Sequence variants of an antibody Fv against a bacterial HIT domain-containing protein

The target was a bacterial HIT domain-containing protein: MNDCIFCKIADKTIPSMTVYEDKNTLVFMDTAMDVDGHILVIPRVHAKNILDCDEETLSHLMSTVKKISRHLVNSCGYEGVNLLNASGESAGQSVGHFHIHIVPRKKGDNIDAWPHFNGAEHDTKEMFRKLVIK

The starting Fv, with VH and VL each numbered sequentially, was: VH: EVQLVQSGAEVKKPGSSVKVSCKASGYTFSYHDISWVRQAPGQGLEWMGEIDPLFDITYYAQKFQGRVTITADESTSTAYMELSSLRSEDTAVYYCARLQPPVPENGPYWGQGTLVTVSS VL: NFMLTQPHSVSESPGKTVTISCTRSSGSIDDFFVQWYQQRPGSAPTTVIYRDNKRPSGVPDRFSGSIDSSSNSASLTISGLKTEDEADYYCQSLKLGPHDYVFGGGTKLTVL

Computed backbone of the complex, before any changes:
């Protein structure tokens, strides 16, 4: 908690360009300068990622993601959004505080947010049998 | 400890402008917004607007849009509020304040107030 | 219009407990933090509660804040009332989002 940079942003110890906030959720600009309008949405309560986030916190977070996405399309002139999240090191999570990226999109923006995958190694029935909730 | 020290009382004519200063100390000035709140005699508190000094972004209550200008000078840790086209109903005590303080810090989060009297 | 509604006045005897309500007219009290300010005559306001229920350094623990979702309201409770608690009390929250502040109309507390 005290070593979490996103917790420090949420409690105002570290400043941010706040796009929206309420008592459950904080929305602020990502400063990486990688794409126009890159936004982060975080719960104020610390959760590492979706795997350990409680249901109330998750519900508030996703409600805010919806609100911001609608604002971007309805009021800011964008045509769509990408929602990106990494949960766990193998997925590329680098900050241990649950966060969802919102990337606003419009035609001709030259953003590649949908990577090429090299194909599956196992057939779909085999993977279904492994993944189905019994 | 956090301190907000405001400039002294002013007497103004209708139609003129007033600029009130608020010098901050005891914290990193650019890290926290400064709001301006006024209180007419015998009345409640009325939010006027605020500034984010780090990003130089201002927000104004709709009632004051077009008449109020809020600025900040990071080199002197001072915020300013300028109210133009003064009327007699603008007679009030004007406060600067940090309305959403972070985790506990010492000191008051409100300035001492600046009385502005607008008399014809 | 959006309002934070407070009783105009409340009174209670020294040593007793008083509760001052702050009712939100639209939207949910649960969406945004509520702060409380004390103002004695001729003085600047001071913060007594921030973020619903937290006390700044130097505010006695007999001051407490709470939220009641069912009545869409916040409350400031002052126990063990002292004559120095006689003041005006204001709640404050946000109207629609960040940087859109609103104050309640204020409550005059009399300690008899």
């Amino acid at each position: 908690m005290n070593d979490c940079i996103f917790c420090k942003i949420a409690d105002k110890t570290i400043p941010s360009m706040t796009v929206y906030e309420d008592k459950n959720t904080l929305v602020f600009m990502d400063t990486a300068m990688d794409v126009d309008g890159h936004i982060l949405v975080i719960p104020r309560v610390h959760a590492k990622n979706i795997l350990d986030c409680d249901e109330e916190t998750l519900s508030h977070l996703m409600s805010t993601v919806k609100k911001i996405s609608r604002h971007l399309v309805n009021s800011c002139g964008y045509e769509g959004v990408n929602l990106l999240n990494a949960s766990g090191e193998s997925a590329g999570q680098s900050v241990g505080h649950f966060h969802i990226h919102i990337v606003p999109r419009k035609k001709g923006d030259n953003i590649d947010a949908w990577p090429h995958f090299n194909g599956a190694e196992h057939d779909t029935k085999e993977m279904f049998r492994k993944l189905v909730i019994k | 400890e956090v301190q907000l020290v405001q400039s002294g009382a002013e007497v103004k004519k209708p139609g003129s402008s007033v600029k009130v200063s608020c010098k901050a100390s005891g914290y990193t000035f650019s890290y926290h917004d400064i709001s301006w709140v006024r209180q007419a005699p015998g009345q409640g508190l009325e939010w006027m607007g605020e500034i984010d000094p780090l990003f130089d972004i201002t927000y104004y209550a709709q009632k004051f849009q077009g008449r109020v200008t809020i600025t900040a000078d990071e080199s002197t840790s001072t915020a300013y509020m300028e109210l133009s086209s003064l009327r007699s109903e603008d007679t009030a005590v004007y406060y600067c304040a940090r309305l959403q303080p972070p985790v506990p810090e010492n000191g008051p989060y409100w300035g001492q107030g600046t009385l502005v009297t607008v008399s014809s | 219009n959006f309002m934070l509604t407070q009783p105009h006045s409340v009174s209670e005897s020294p040593g007793k407990t008083v509760t001052i309500s702050c009712t939100r007219s639209s939207g949910s009290i649960d969406d945004f933090f509520v702060q409380w300010y004390q103002q004695r005559p001729g003085s600047a306001p001071t913060t007594v509660i921030y973020r619903d229920n937290k006390r700044p350094s130097g505010v006695p623990d007999r001051f407490s804040g709470s939220i009641d979702s069912s009545s869409n309201s916040a409350s400031l409770t002052i126990s063990g009332l002292k004559t120095e608690d006689e003041a005006d009390y204001y709640c404050q929250s946000l109207k629609l989002g960040p940087h859109d502040y609103v104050f309640g109309g204020g409550t005059k507390l009399t300690v008899l």

All structures and mutation effects were computed predictions, and none was measured.

1. The first design carried VH P102E, which replaced a CDR-H3 proline that lay against target K12. The mutation was annotated as strongly affinity-reducing in the prediction, and the starting Fv remained the working design. No reliable binding arrangement emerged. Glutamate might have paired with the lysine, but the proline's compact ring or its restraint on the loop probably mattered more.

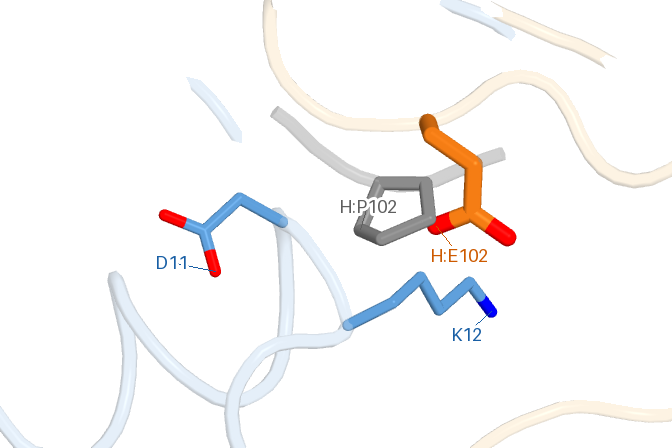
VH P102E beside target D11 and K12, with the old side chain in gray, the new one in orange and target residues in blue. These views use one predicted model apiece and draw its polar contacts as dashes; some don't hold up in repeat predictions, and the text doesn't count them.

2. VH F55L changed a CDR-H2 phenylalanine that rested on target S16 and M17. The variant was expected to bind far less tightly than the working design and was set aside. The Fv could no longer be placed with confidence. Leucine is also hydrophobic, so the loss suggested a need for the reach and flat face of an aromatic ring.

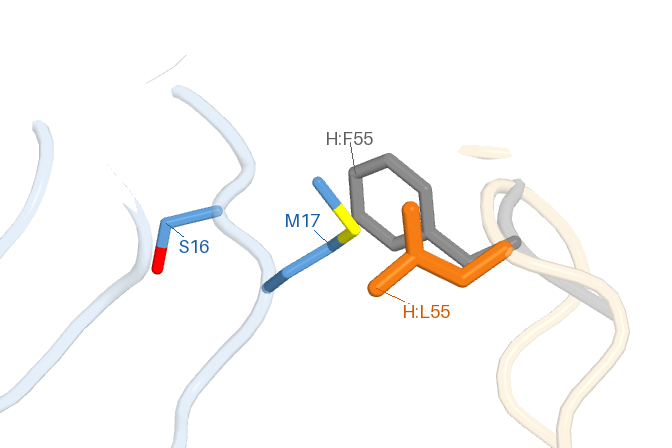
VH F55L, superimposed on the earlier design's pose, with target S16 and M17.

3. VL F32L was combined with VL R51Y. The CDR-L1 phenylalanine had contacted target D22, and the CDR-L2 arginine had been near the similarly charged target R44. Put simply, the pair was predicted to make the Fv hold the target much more weakly, and neither mutation was kept. The binding geometry became uncertain. Loss of the phenyl ring may have outweighed any relief of charge repulsion, although neither mutation was tested alone.

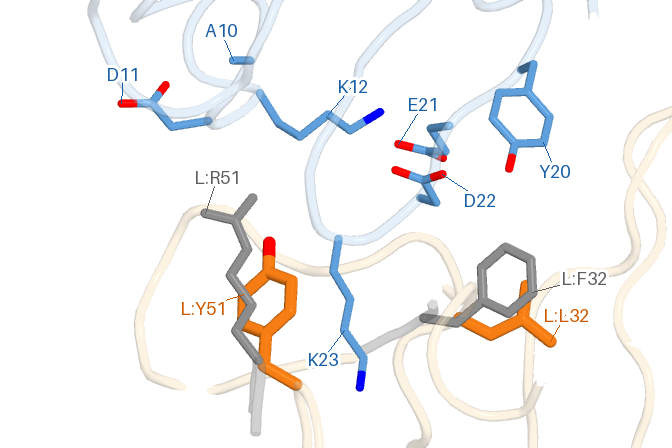
VL F32L and VL R51Y with target A10 to K12 and Y20 to K23.

4. VH L54I altered a CDR-H2 leucine in contact with target P15. Modelled binding moved upward, and this variant became the working design. Isoleucine still met P15, while VH F55 gained contact with that proline and VL P98 with target V19. Branching closer to the backbone may have let the loop settle more snugly around the nonpolar proline ring.

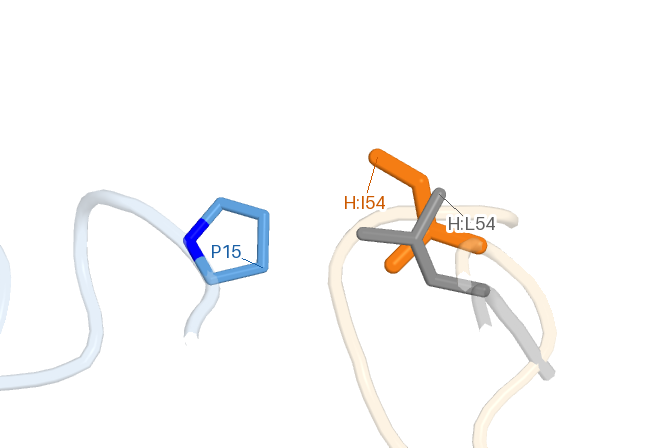
VH L54I with target P15.

5. The next design paired VH F55Y with VH I57L in CDR-H2. The phenylalanine had covered target P15, S16 and M17, and the isoleucine had leaned on M17. The result was predicted to be a better binder than the working design, and both mutations were carried forward. Tyrosine covered the same stretch, whereas leucine only grazed M17. An aromatic ring was thus preserved, but the contacts did not explain the gain or show which mutation supplied it.

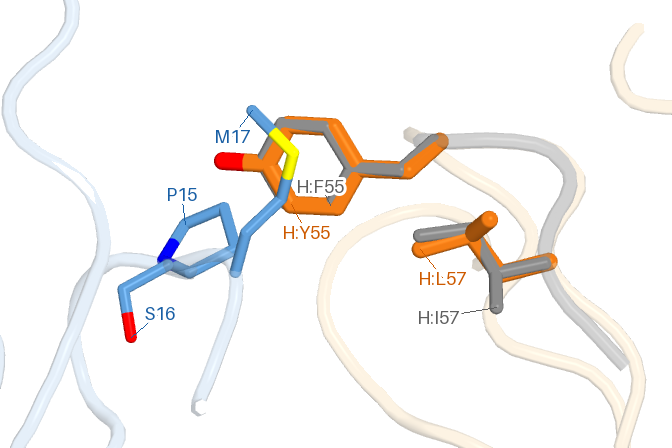
VH F55Y and VH I57L with target P15, S16 and M17.

6. VL F32Q replaced the CDR-L1 ring that now lay against target Y20 and D22. In the prediction it yielded a much looser binder, and it was dropped. No dependable complex was obtained. A flexible, polar glutamine probably could not supply the ring's broad packing surface, a reading consistent with the leucine in design 3.

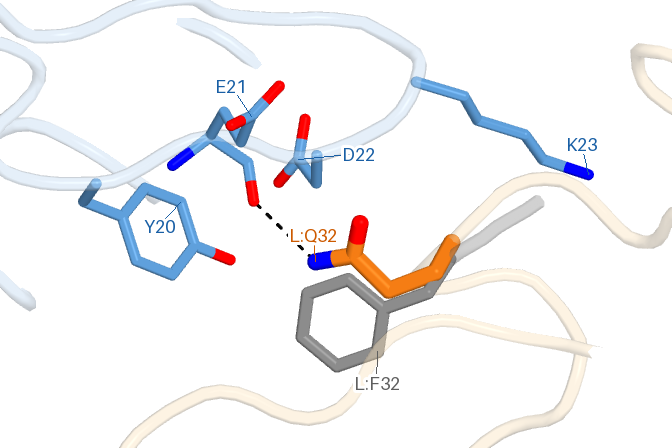
VL F32Q with target Y20, E21, D22 and K23.

7. VL D52E was introduced with VL P98V. The CDR-L2 aspartate had formed a salt bridge with target K23, and the CDR-L3 proline had contacted target T18 and Y20. The computed annotation was affinity-reducing, so the working design stood. Glutamate kept the salt bridge, valine met target Y20 and E21, and VL D30 gained a backbone hydrogen bond to target K23. The longer acid or the loss of proline's rigidity may have carried a cost, but the two effects could not be separated.

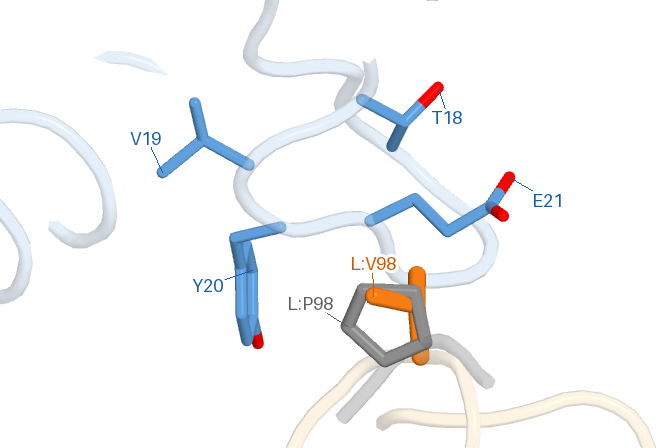
VL P98V with target T18, V19, Y20 and E21.

8. VL D52Q placed a neutral amide where the aspartate had paired with target K23. This variant was expected to bind much less tightly than the working design and was not retained. Its position on the target was unresolved. Glutamine can form hydrogen bonds but not a salt bridge, and the milder loss with the similarly sized glutamate in design 7 pointed to a need for negative charge.

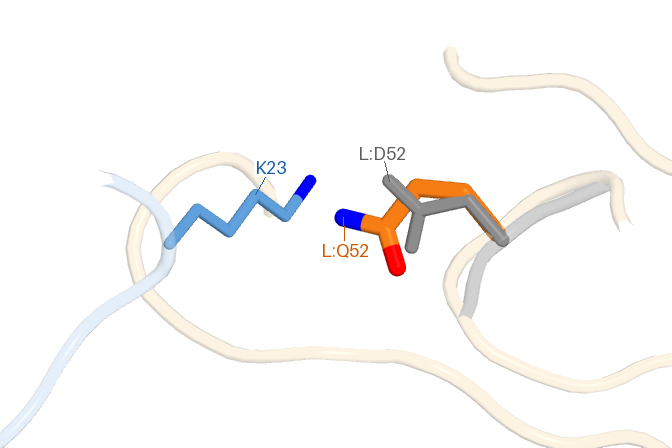
VL D52Q, superimposed on the earlier design's pose, with target K23.

9. VL D30W changed a CDR-L1 aspartate that made only marginal contact with target K23. In plain terms, the Fv was predicted to stick far more weakly, and the mutation was discarded. The variant had no well-defined placement. So slight a contact did not account for the loss, although tryptophan may have crowded the loop or removed useful negative charge near the lysine.

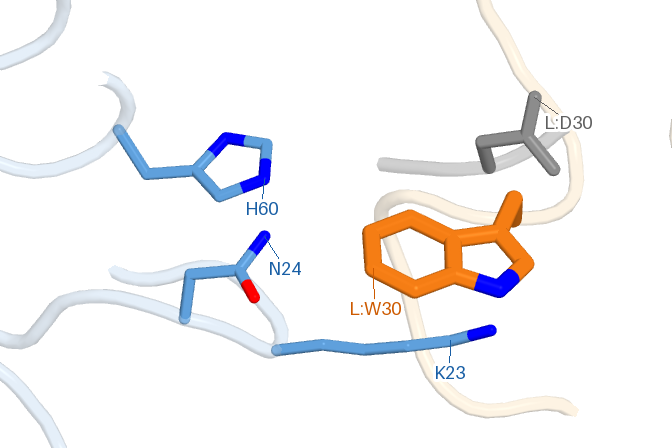
VL D30W with target K23, N24 and H60.

10. VH Y31N replaced a CDR-H1 tyrosine that sat against target P15. Modelled binding moved downward relative to the working design, which kept its tyrosine. Asparagine still reached P15, but a small amide probably offered a poorer surface than an aromatic face, a common partner for proline rings.

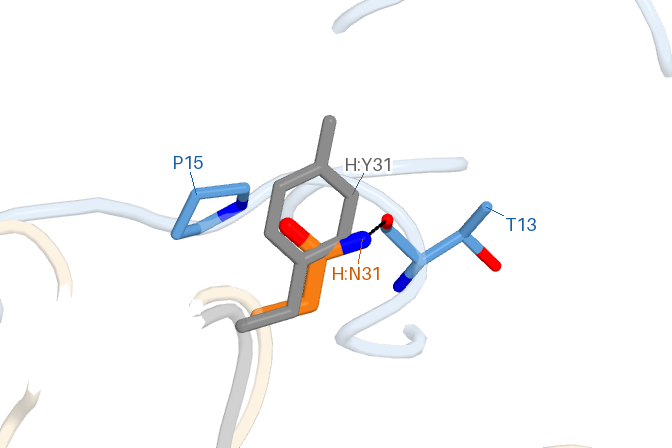
VH Y31N with target T13 and P15.

11. VH P102N and VL P98L removed a proline from each CDR3. At this stage the VH proline only brushed target D11, while the VL proline rested on target T18 and Y20. The variant was predicted to be a far poorer binder than the working design, and both prolines stayed. No trustworthy contacts could be assigned. Together with designs 1 and 7, this suggested that the prolines helped shape their loops, though the share due to each was unknown.

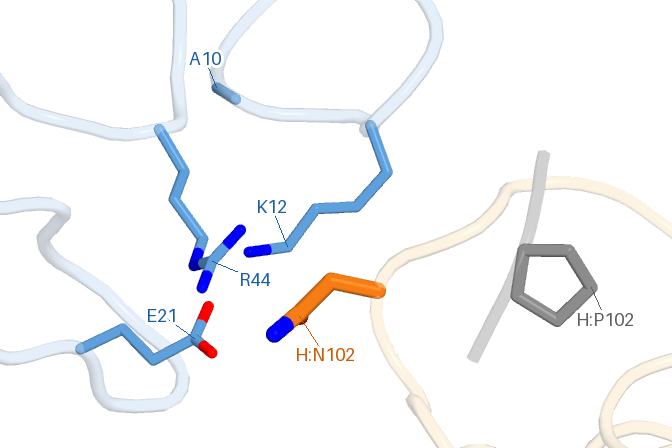
VH P102N, superimposed on the earlier design's pose, with target A10, K12, E21 and R44.

12. VH D52L changed a CDR-H2 aspartate that lay just within reach of target S16. It yielded a tighter predicted binder, which became the working design. Leucine made contact with target P15, and VH L57 settled against target M17. VH H32 and VL H99 also gained hydrogen bonds to the target backbone at K12 and T18, respectively. A nonpolar side chain probably suited the surroundings of P15 better than a carboxylate, which is costly to remove from water.

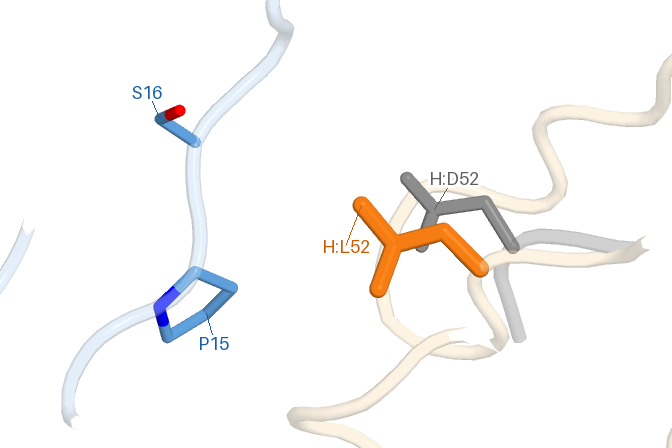
VH D52L with target P15 and S16.

13. This design combined VH Y55F, VH V103E, VL D31E and VL L96N. In VH, the tyrosine had spanned target P15 to M17, and the CDR-H3 valine had contacted target D11. In VL, the CDR-L1 aspartate had shared a backbone-to-backbone hydrogen bond with target K23, and the CDR-L3 leucine had skimmed target Y20. The set was annotated as affinity-enhancing in the prediction, and all four mutations entered the working design. The restored VH F55 covered the same stretch, and VH E103 formed a hydrogen bond with target D11 through their backbones. VL E31 kept the bond with target K23 and added one to target Y20, although it approached the negatively charged target D22. VL N96 remained peripheral, and VL H99 lost its bond to target T18. The longer reach of VL E31 may have helped, but no single mutation could be credited.

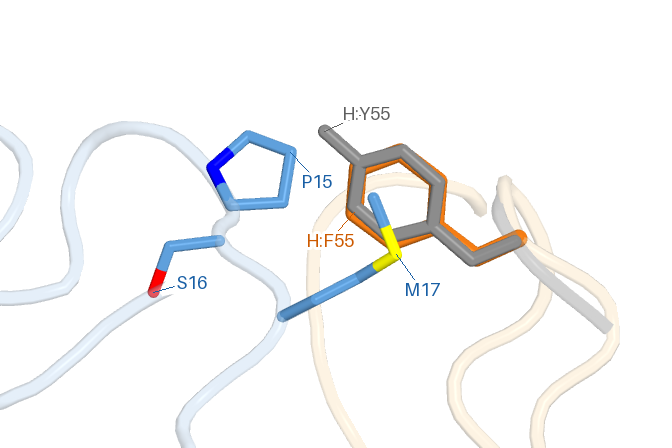
VH Y55F with target P15, S16 and M17.

14. VH F55M was paired with VL F32H. The VH ring had lain across target P15 to M17, and the VL ring against target Y20 and D22. The variant was expected to bind less tightly than the working design and was not adopted. Methionine retained the VH ring's partners. Histidine stayed against target D22 and hydrogen-bonded to the backbone of target E21, but no longer rested on Y20. A backbone hydrogen bond to target K23 also shifted from VL I29 to VL D30. The new polar contact apparently did not make up for the packing of one or both phenyl rings.

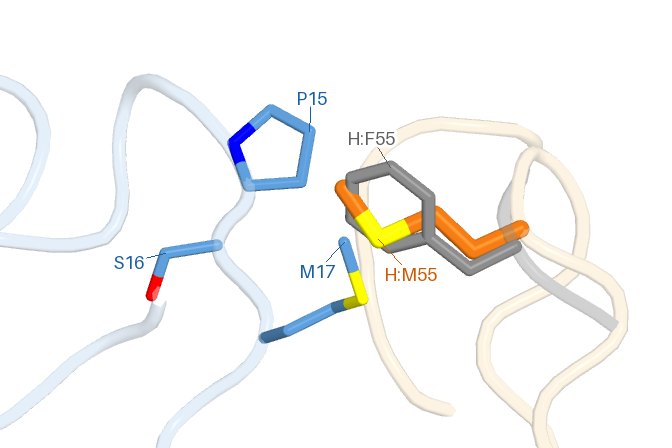
VH F55M with target P15, S16 and M17.

15. VH E103I replaced the CDR-H3 glutamate whose backbone was hydrogen-bonded to that of target D11. The variant was predicted to be about on par with the working design, which was left unchanged. Isoleucine preserved the bond and added packing against D11. An interaction made through the main chain plausibly explained why such different side chains served about equally well.

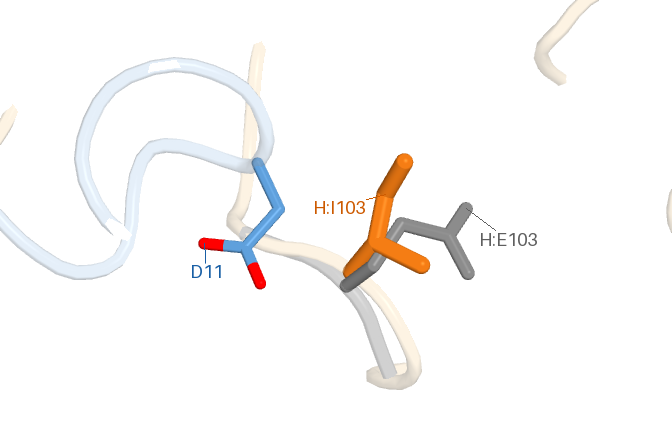
VH E103I with target D11.

Design 13 was the best overall, with a confidently modelled interface and far better predicted binding than the starting Fv. It differed from the start by D52L, L54I, I57L and V103E in VH, and by D31E and L96N in VL.

Its sequence was: VH: EVQLVQSGAEVKKPGSSVKVSCKASGYTFSYHDISWVRQAPGQGLEWMGEILPIFDLTYYAQKFQGRVTITADESTSTAYMELSSLRSEDTAVYYCARLQPPEPENGPYWGQGTLVTVSS VL: NFMLTQPHSVSESPGKTVTISCTRSSGSIDEFFVQWYQQRPGSAPTTVIYRDNKRPSGVPDRFSGSIDSSSNSASLTISGLKTEDEADYYCQSLKNGPHDYVFGGGTKLTVL

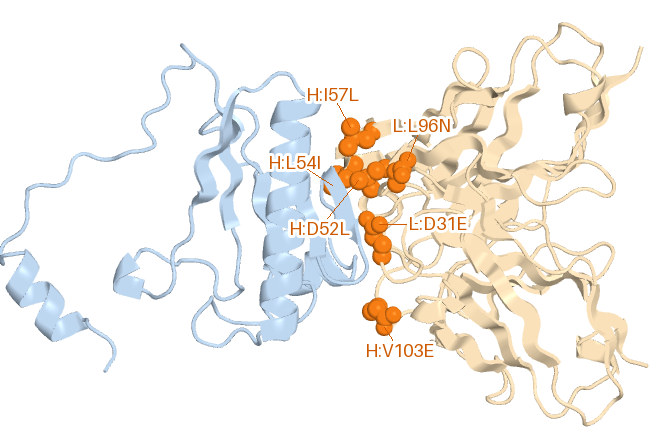
The whole final complex, with the target in pale blue, the Fv in pale orange and side chains that differ from the start as orange spheres.

Around the target loop from P15 to M17, the predictions favored an aromatic and nonpolar surface. This comprised tyrosine at VH 31, isoleucine at VH 54 and phenylalanine or tyrosine at VH 55, with VH L57 against target M17. Leucine was preferred to aspartate at VH 52, although its direct contact with P15 was not evident in the final complex. Beside target D11 and K12, the preferred design kept VH P102 and a hydrogen bond from VH H32, while VH 103 accepted either glutamate or isoleucine.

Along target T18 to K23, the predictions favored phenylalanine at VL 32 and, on the evidence of paired mutations only, proline at VL 98. Target K23 was best served by a salt bridge from VL D52, accompanied by packing from VL F33 and backbone hydrogen bonds from VL I29 and VL E31. The predictions argued against exchanging the rings at VH 31, VH 55 or VL 32 for nonaromatic side chains, replacing the contacting CDR3 prolines, neutralizing VL D52, or placing a bulky tryptophan at VL 30.